# Study Guide: An Antibody Fv Against Enamine/Imine Deaminase

Target, enamine/imine deaminase from Alphaproteobacteria: MSDITRIATGQRMSQAVVHGSTIYLAGQVGTPGTSVTEQTQEILDKVDSLLEQTGSDKTRILSATIWMASMDDFADMNAVWDAWVPEGHAPARATGESALATPKHLVEVIIIAAKA

Starting VH and VL, each numbered sequentially: VH: EVQLQESGPSLVKPSQTLSLTCSVTGDSDDKDDLSWIRKFPGNKLEYMGYILSPDYIYYHPSLKSRISITRDTSKNQHYLQLSSVTTEDTATYYCANIALDYWGEGTLVTVSA VL: DIVLTQSPATLSVTPGDSVSLSCRASQSLSHLLHWYQQKSHESPRLLIKYATTLVSGIPSRFSGSGSGTDFTLSINSVETEDFGMYFCQQIPFEPGTFGGGTKLEIK

The two are predicted to dock like this:
């Protein structure tokens, strides 16, 4: 009933944790040193993969938090996001500026979703 | 624009440490970040690990106990060390950028008694 | 670890033939698969990134398709310089992995 399932569990984190009907994804990052457009696309592809592995999809995302290394990249990130998000199913989204794990990581996305 | 060149001994005895240098030349914002890959006889490729500035290093789990990736930013050089080698470590070793779109020429290292 | 299975292991063709090389992933990658060519005595060369995007400078006879777990590299009208090894690869899901390769050889 309230079992916890963990996907790709390492020493410090799991890439996904499922409790009941709720899926929590670890913060997703792209390939450092690539453009914010490429990093965002990689992140969203990783989100698609993790949601599929946990019995869900991007129409079932509840919450999305986006950390940007610089808000100068906001429009480029949004261009990728807007092409990816399903019409009528945009999640509750918050975006802000934050230092990330390395200087060449430009964007991080944190997803909470509902299981199918 | 970026040139990568591996160097080091081509022959290493079992149980010794394999040590390679990757020299980075040319114009690059990414001189401090690098990947190491090896290609075994039989054409199997293995992603060994990478280093990102300032201090992030990733190692393939199967190599974690034996591998060291370091750099000297003043010389634009990166170093790979693999300890306790066996004949199964015989491979062509490459350095490459993080995105893997620029590769060095590769250097064959043979581990043989 | 994500396993990438390439087939066939060897593909023998005559110049001018069109061919397709397969890569199957053990779990969904969405579009996060890349294709490399490696000729004898050369370093790998990136051909296709993100499953379908042709890298600048690569001839248009190369194309990529697929998503999820099934990916294809196609070469339309093989030329003599195309013979060599072809690898699929993914990095974003650590550890990064490569397929076992397909050898494209002259018949």
């Amino acid at each position: 009933m309230s079992d916890i399932t963990r996907i790709a569990t390492g020493q410090r984190m799991s890439q996904a944790v499922v409790h009941g009907s709720t899926i929590y994804l670890a913060g997703q990052v792209g390939t450092p040193g690539t453009s914010v457009t490429e990093q965002t696309q990689e992140i969203l592809d990783k989100v698609d993969s993790l949601l599929e592995q946990t019995g869900s999809d991007k129409t079932r995302i509840l919450s999305a938090t986006i950390w940007m290394a610089s808000m100068d990249d906001f429009a480029d990130m949004n261009a990728v996001w807007d092409a990816w998000v399903p019409e009528g199913h945009a999640p509750a989204r918050a975006t802000g500026e934050s230092a990330l794990a390395t200087p060449k990581h430009l964007v991080e996305v944190i997803i909470i979703a509902a299981k199918a | 624009e970026v040139q990568l060149q591996e160097s080091g001994p081509s022959l290493v005895k079992p149980s010794q440490t394999l040590s390679l240098t990757c020299s980075v030349t040319g114009d690059s914002d990414d001189k401090d970040d690098l990947s190491w890959i090896r290609k075994f006889p039989g054409n199997k490729l293995e992603y060994m690990g990478y280093i990102l500035s300032p201090d992030y290093i990733y190692y393939h789990p199967s190599l974690k106990s034996r591998i060291s990736i370091t750099r000297d930013t003043s010389k634009n050089q990166h170093y790979l060390q693999l300890s306790s080698v066996t004949t199964e470590d015989t491979a062509t070793y490459y350095c490459a950028n993080i995105a893997l779109d620029y590769w060095g020429e590769g250097t064959l290292v043979t581990v043989s008694a | 670890d994500i396993v990438l299975t390439q087939s066939p292991a060897t593909l023998s063709v005559t110049p001018g033939d069109s061919v397709s090389l397969s890569c199957r992933a053990s779990q969904s990658l969405s579009h996060l698969l890349h294709w490399y060519q490696q000729k004898s005595h050369e370093s790998p060369r990136l051909l296709i990134k993100y499953a379908t995007t042709l890298v600048s400078g690569i001839p248009s006879r190369f194309s990529g398709s697929g998503s999820g777990t099934d990916f294809t590299l196609s070469i339309n009208s093989v030329e003599t310089e195309d013979f060599g090894m072809y690898f699929c690869q993914q990095i974003p899901f650590e550890p990064g992995t490569f397929g076992g390769g397909t050898k494209l050889e002259i018949k």

The structures and the outcomes below are all computed, so experiments could show something different.

## VH CDR2 and the VL loops

What happens when the starting design, the first template, takes three mutations together: VH L52->T in CDR2, VL S30->N in CDR1 and VL Y50->E in CDR2?

The candidate ranks far worse, and the template stays. In the template, VH L52 rests against target P32, VL S30 hydrogen-bonds to target D45 and VL Y50 hydrogen-bonds to target E42. The model of the candidate is too uncertain to say what replaces these contacts. Placing the acidic VL E50 near target E42 probably invites charge repulsion, but the three mutations cannot be separated.

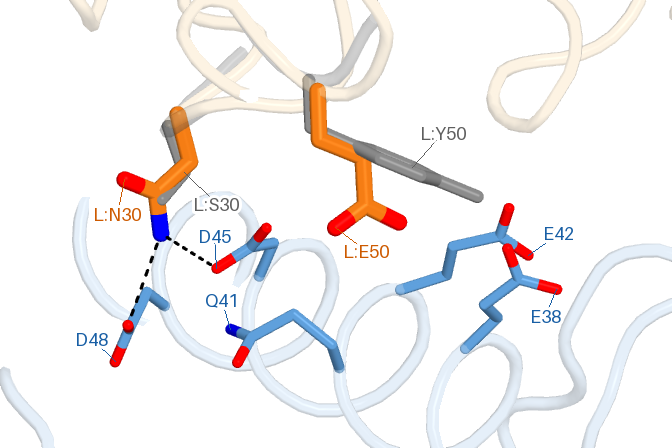
Close-up of VL S30->N and VL Y50->E, with old side chains gray, new ones orange and target residues, including E38, E42 and D45, blue. Throughout, dashed lines are the polar contacts of just the one model drawn; the text counts only contacts that most of the models share.

How does the design respond to a single mutation in VL CDR3, P92->M?

It ranks better, and this candidate becomes the new template. VL P92 touches target K46 and makes a backbone hydrogen bond to it. VL M92 gives up that hydrogen bond but reaches target K46, S49 and L50. The likely reason is that methionine's longer, nonpolar side chain covers more of the target surface. Nearby, VL F93 now touches target A8, and VH L52 adds target T102 to its contacts.

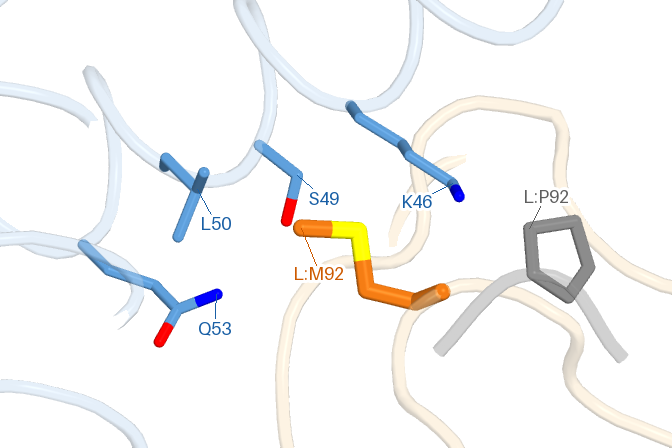
Close-up of VL P92->M with target residues K46, S49, L50 and Q53.

## VH CDR3 and CDR2

VH A99 sits in CDR3. Does A99->P change the ranking?

Hardly at all: the candidate ranks level with the template, which is kept. VH A99 only grazes target T31, whereas VH P99 makes fuller contact with target T34. VH D33 also gains contact with target K104. These additions bring no predicted benefit, and the contacts do not say why.

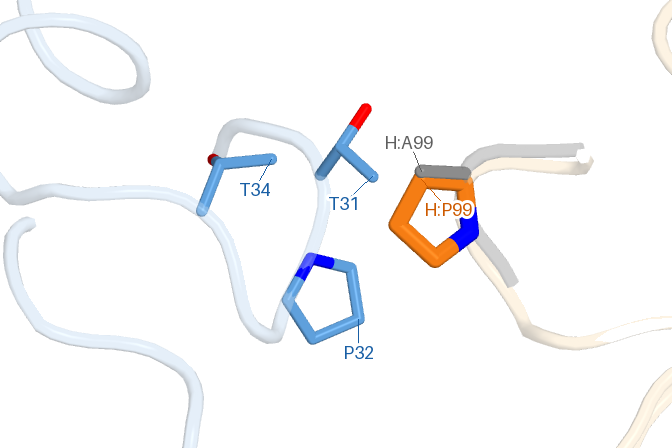
Close-up of VH A99->P with target residues T31, P32 and T34.

In VH CDR2, what does the small mutation S53->T do?

It leaves the ranking essentially unchanged, so the template stays. Serine and threonine alike come only marginally near target T102 and P103. One extra methyl group at the edge of the interface probably has little to act on.

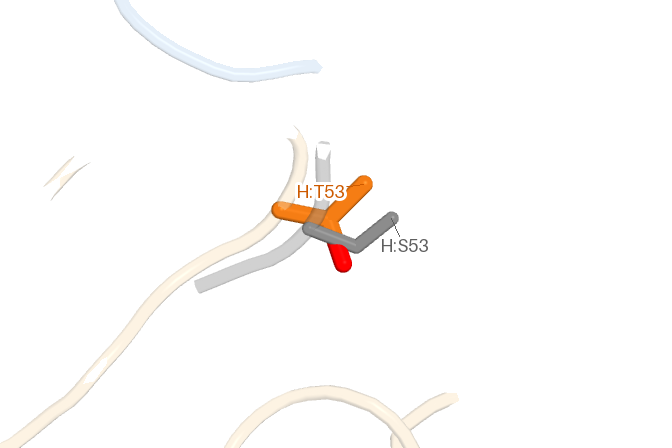
Close-up of VH S53->T, with no target residue close enough to be drawn.

## Both chains, from the CDR3 loops to CDR1

Suppose one candidate combines VH I98->L in CDR3, VL S30->H in CDR1 and VL M92->P in CDR3. Where does it rank?

Far worse than the template, which is retained. VH L98 keeps the contact with target P32. VL H30 loses the hydrogen bond to target D45, yet it touches target D45, D48 and S49 and hydrogen-bonds to target E52. VL P92 gives up target S49 and L50, keeping K46 and adding E42. Elsewhere, VH P54 and VH Y56 lose their contacts with target P103 and T102. The shorter side chain at VL 92 may contribute, but the mutations arrive together and none can be singled out.

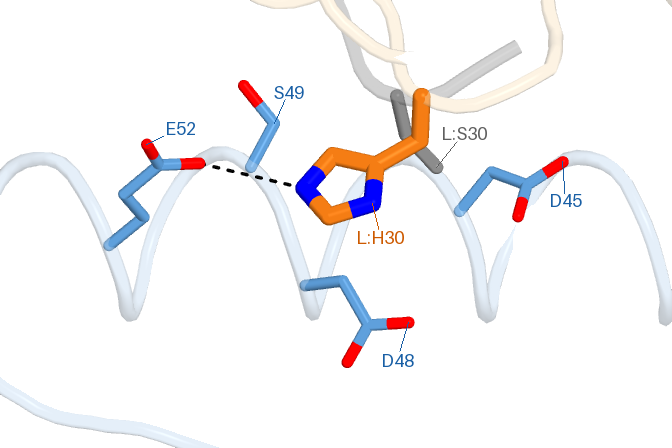
Close-up of VL S30->H with target residues D45, D48, S49 and E52.

What if side chains are trimmed or made nonpolar on both chains, with VH D33->I in CDR1, VH Y56->G in CDR2 and VL S30->A in CDR1?

This candidate is expected to be a weaker binder than the template, which stays in place. VH D33 forms a salt bridge with target K104, and VH I33 has no lasting contact with the target. VH Y56 lies against target T102, which VH G56 cannot reach. VL A30 still touches target D45 but no longer hydrogen-bonds to it. Each mutation removes an interaction, plausibly because the new side chains lack the charge, size or polarity of the old ones. How much each loss matters remains unknown.

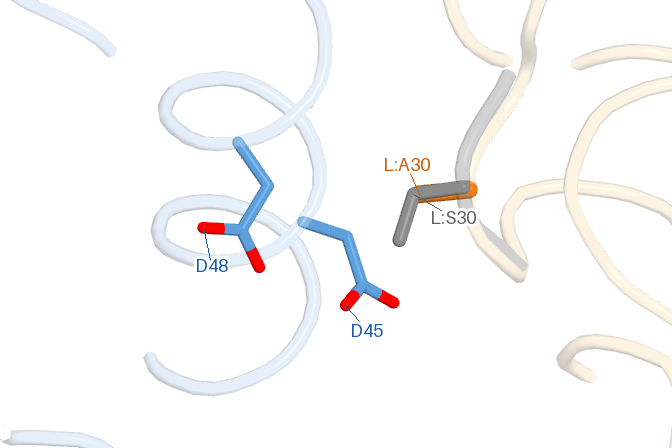
Close-up of VL S30->A with target residues D45 and D48.

## VL CDR3 and its neighbor CDR1

Three mutations now fall within VL CDR3: I91->P, M92->P and P95->N. How does the loop cope?

The candidate ranks worse, and the template is unchanged. VL I91 sits against target E42, but VL P91 just skims it. VL M92 covers target K46, S49 and L50, while VL P92 holds none of them. Position 95 is away from the target both before and after. VL F93 shifts too, losing target A8, Q15 and L50 and gaining T31. Losing the nonpolar reach of methionine is a reasonable suspect, though VL I91->P could share the blame.

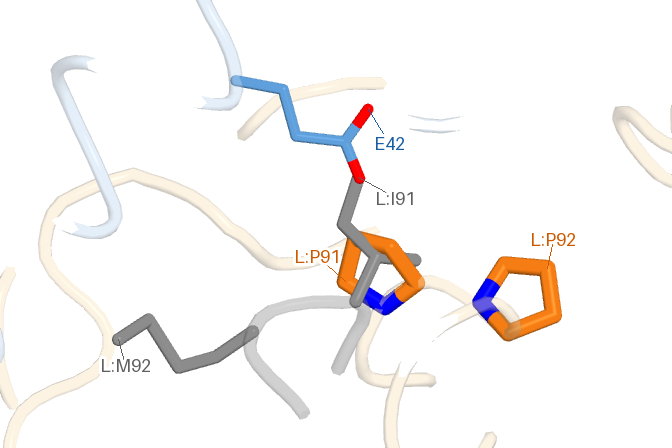
Close-up of VL I91->P and VL M92->P, with the old binder laid onto the new pose and target residue E42 drawn.

Can other side chains fill this region, with VL L32->Q in CDR1 joined by VL I91->Y and VL M92->I in CDR3?

Not according to the prediction: the candidate ranks worse and the template is kept. VL Q32 gains a hydrogen bond to target D45 and still touches E42, but it loses K46. VL Y91 has only a marginal contact with target E42. VL I92 touches target D45 and K46 but misses S49 and L50, perhaps because isoleucine is shorter than methionine. VL S28 also loses its backbone hydrogen bond to target S49. The result belongs to the set, not to any one mutation.

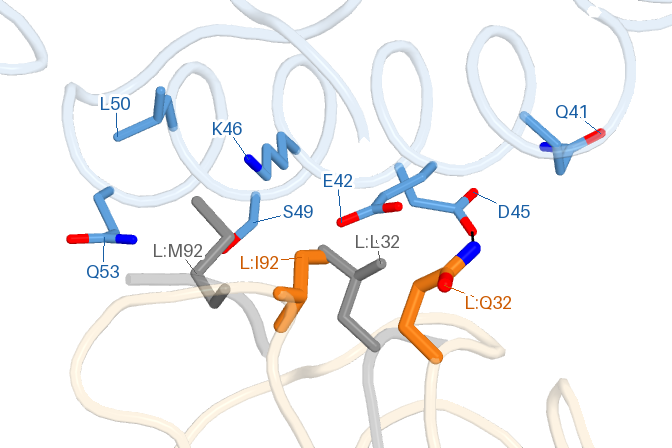
Close-up of VL L32->Q and VL M92->I with target residues including E42, D45, K46, S49 and L50.

## Single positions in VH CDR2, VL CDR1 and VH CDR1

What does VH L52->I, a change of shape within CDR2, do by itself?

The ranking barely moves, and the template remains. Leucine and isoleucine both rest against target P32 and T102. They are similar in size and equally nonpolar, which probably explains why one can stand in for the other.

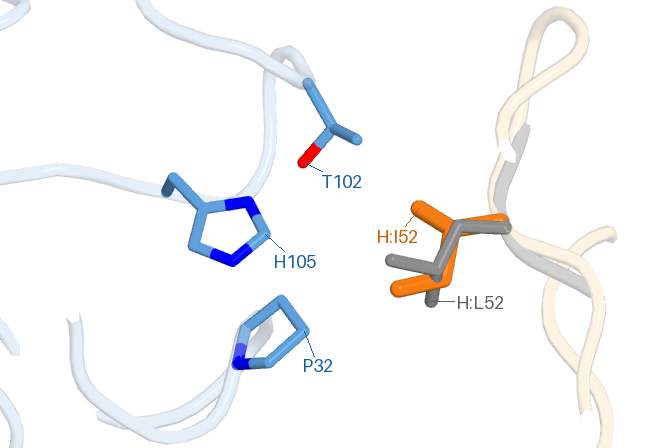
Close-up of VH L52->I with target residues P32, T102 and H105.

VL H31 lies in CDR1. What follows from H31->N alone?

The candidate ranks worse, so the template stays. Histidine has only a slight contact with target D45, and asparagine has much the same. The listed contacts therefore do not explain the drop. One possibility is that histidine, which can carry a positive charge, suits the acidic D45 better than neutral asparagine does.

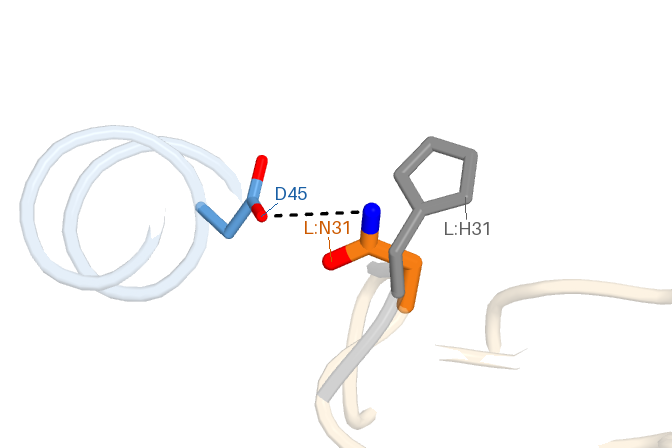
Close-up of VL H31->N with target residue D45.

How much depends on the negative charge at VH position 33 in CDR1, if D33->L is the only mutation?

Little, by this prediction: the candidate ranks on a par with the template, which is kept. VH D33 has a salt bridge with target K104. VH L33 loses it but touches both target P32 and K104. The new nonpolar contact may offset the lost charge pairing. VH Y56 also trades target T102 for A101, and VH P54 loses P103.

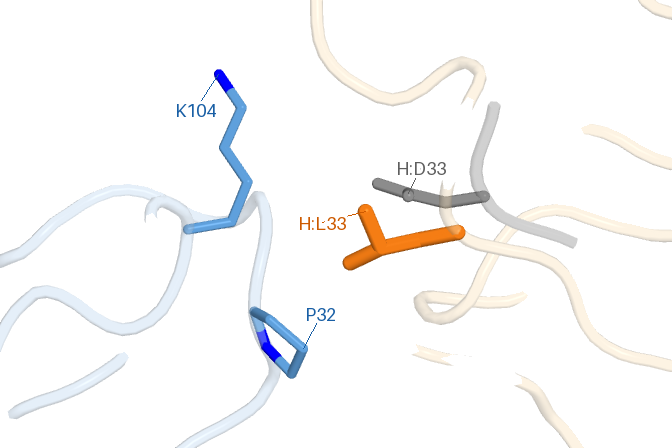
Close-up of VH D33->L with target residues P32 and K104.

## VH CDR2 together with VL CDR1 and CDR3

Consider VH L52->A in CDR2, VL S28->L in CDR1 and VL I91->V in CDR3, all in one candidate. Is it a match for the template?

It is expected to be a weaker binder, and the template holds its place. VH L52 covers target P32 and T102, but VH A52 only brushes T102. VL L28 keeps the backbone hydrogen bond to target S49 but swaps the hydrogen bond to E52 for simple contact. VL V91 has a looser hold on target E42 than VL I91 does. Smaller side chains at VH 52 and VL 91 probably leave less nonpolar contact, but the three effects cannot be told apart.

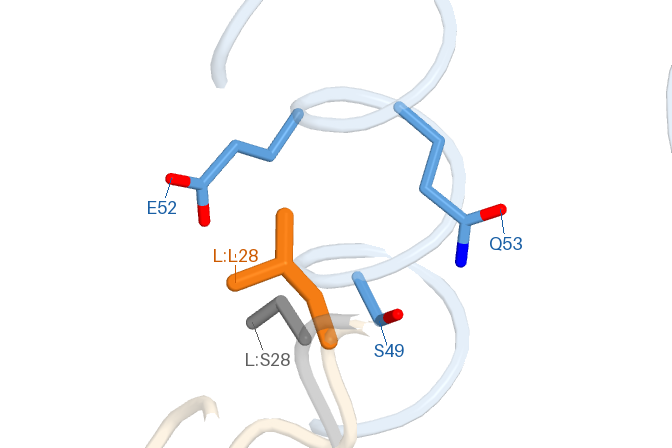
Close-up of VL S28->L with target residues S49, E52 and Q53.

What if VH position 52 grows instead, through L52->F, alongside VL S30->T and VL L32->Q in CDR1?

The candidate ranks far worse, leaving the template as it was. VH F52 leaves target P32 and T102 for H105, perhaps because the bulky ring does not fit where leucine does. VL T30 preserves both the hydrogen bond and the contact with target D45. VL Q32 gains a hydrogen bond to D45 but loses K46. Across VH, the D33 salt bridge with target K104 disappears, as do the contacts of P54 with P103 and Y56 with T102. No single mutation can be held responsible.

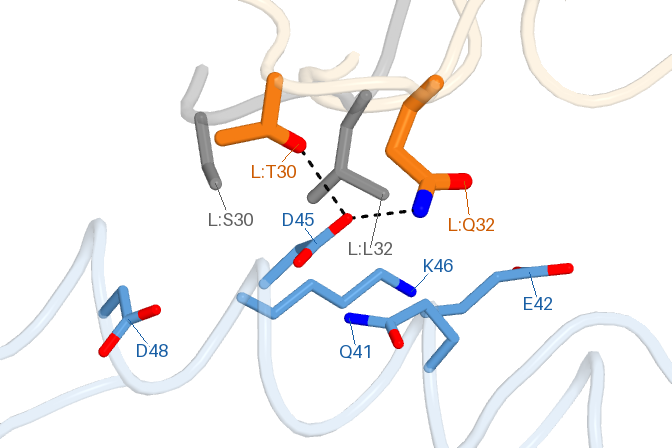
Close-up of VL S30->T and VL L32->Q with target residues including E42, D45 and K46.

Does VH CDR2 need a side chain at position 53 at all, or will S53->G do?

Glycine will do: the candidate ranks about even with the template, which stays. VH S53 has only a faint contact with target T102 and P103, and VH G53 has none. So little contact is probably easy to give up. VH D33 and VH Y56 gain contact with target K104 and A101, while VH P54 loses P103.

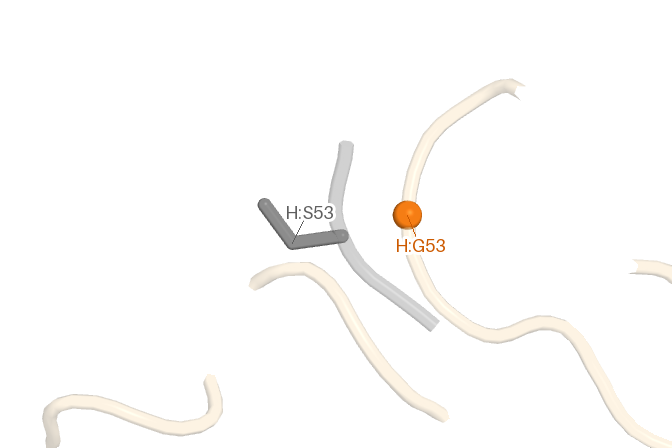
Close-up of VH S53->G, with no target residue close enough to be drawn.

Now take VH S53->D and VH Y56->F, both in CDR2, with VL H31->R in CDR1. How does this trio compare?

It ranks better and becomes the new template. VL R31 forms a salt bridge with target D45, where VL H31 has only a slight contact. VH F56 keeps tyrosine's contact with target T102, and VH D53 stays as peripheral as serine. VH P54 loses target P103. The pairing of opposite charges at VL 31 is the clearest gain and a likely contributor, but the trio is never split, so the credit stays shared.

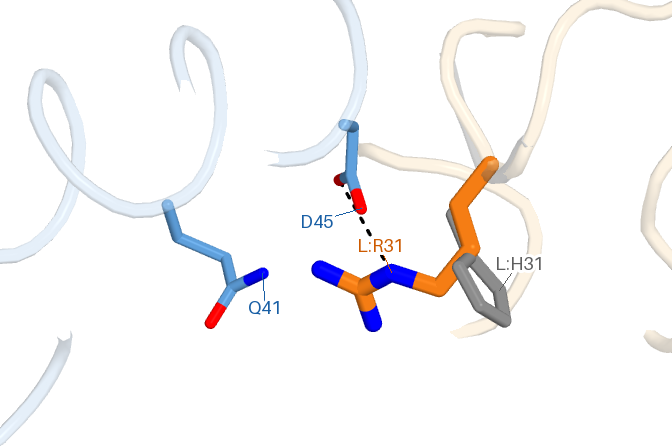
Close-up of VL H31->R with target residues Q41 and D45.

## The far side of VH CDR3

VH D101 sits near the end of CDR3. What does D101->E do?

Nothing noticeable: it ranks alongside the template, which is kept. Neither aspartate nor glutamate makes lasting contact with the target. The charge is the same and only the length differs, so a neutral result is unsurprising.

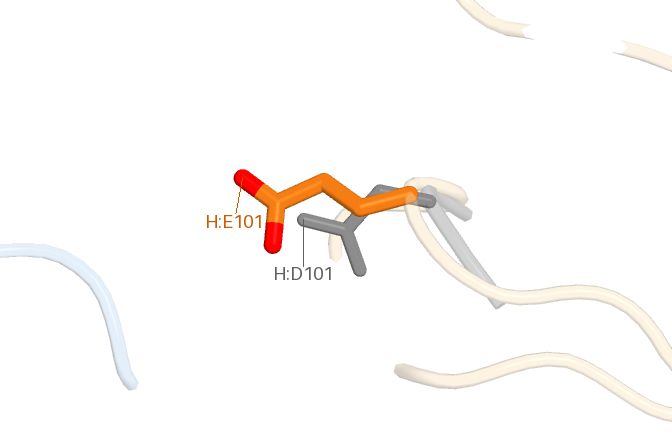
Close-up of VH D101->E, with no target residue close enough to be drawn.

## The final design

The last template is the overall best. It carries VL P92->M, VH S53->D, VH Y56->F and VL H31->R, and it ranks far better than the starting design.

Final VH and VL: VH: EVQLQESGPSLVKPSQTLSLTCSVTGDSDDKDDLSWIRKFPGNKLEYMGYILDPDFIYYHPSLKSRISITRDTSKNQHYLQLSSVTTEDTATYYCANIALDYWGEGTLVTVSA VL: DIVLTQSPATLSVTPGDSVSLSCRASQSLSRLLHWYQQKSHESPRLLIKYATTLVSGIPSRFSGSGSGTDFTLSINSVETEDFGMYFCQQIMFEPGTFGGGTKLEIK

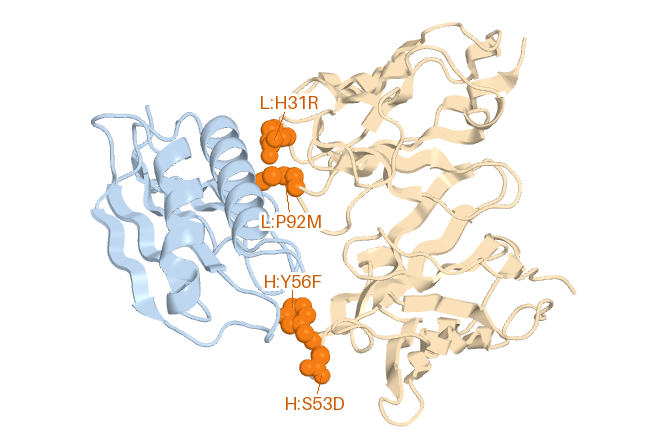
The whole final complex, with the target pale blue, the binder pale orange and the side chains that differ from the start shown as orange spheres.

## What this target wants from a binder

The predictions favor a VL that answers an acidic helical surface. VL K49 pairs with target E38 and VL R31 with D45, while VL Y50, S28 and S30 supply hydrogen bonds. A basic side chain at VL 31 looks attractive, and asparagine there is predicted to be worse. Acid at VL 50 is best avoided, although it is tested only alongside other mutations.

VL CDR3 needs nonpolar reach. Methionine at VL 92 is the one gain seen in isolation, and it covers target K46, S49 and L50. Candidates that put proline or isoleucine there all rank lower, always with other mutations present. Keeping VL I91 and L32 is also the cautious choice, since every candidate that changes them ranks lower, again in combination.

On VH, position 52 favors a medium-sized nonpolar side chain against target P32 and T102. Leucine and isoleucine are interchangeable, while alanine, threonine and phenylalanine appear only in weaker combinations. An aromatic side chain at VH 56 maintains contact with T102, and glycine does not. VH D30 and D33 both pair with target K104, yet leucine at 33 is tolerated, so that second charge seems helpful but not essential.

VH 53, 99 and 101 accept the single changes tried with little predicted effect. They are places to adjust other properties, not places to look for affinity.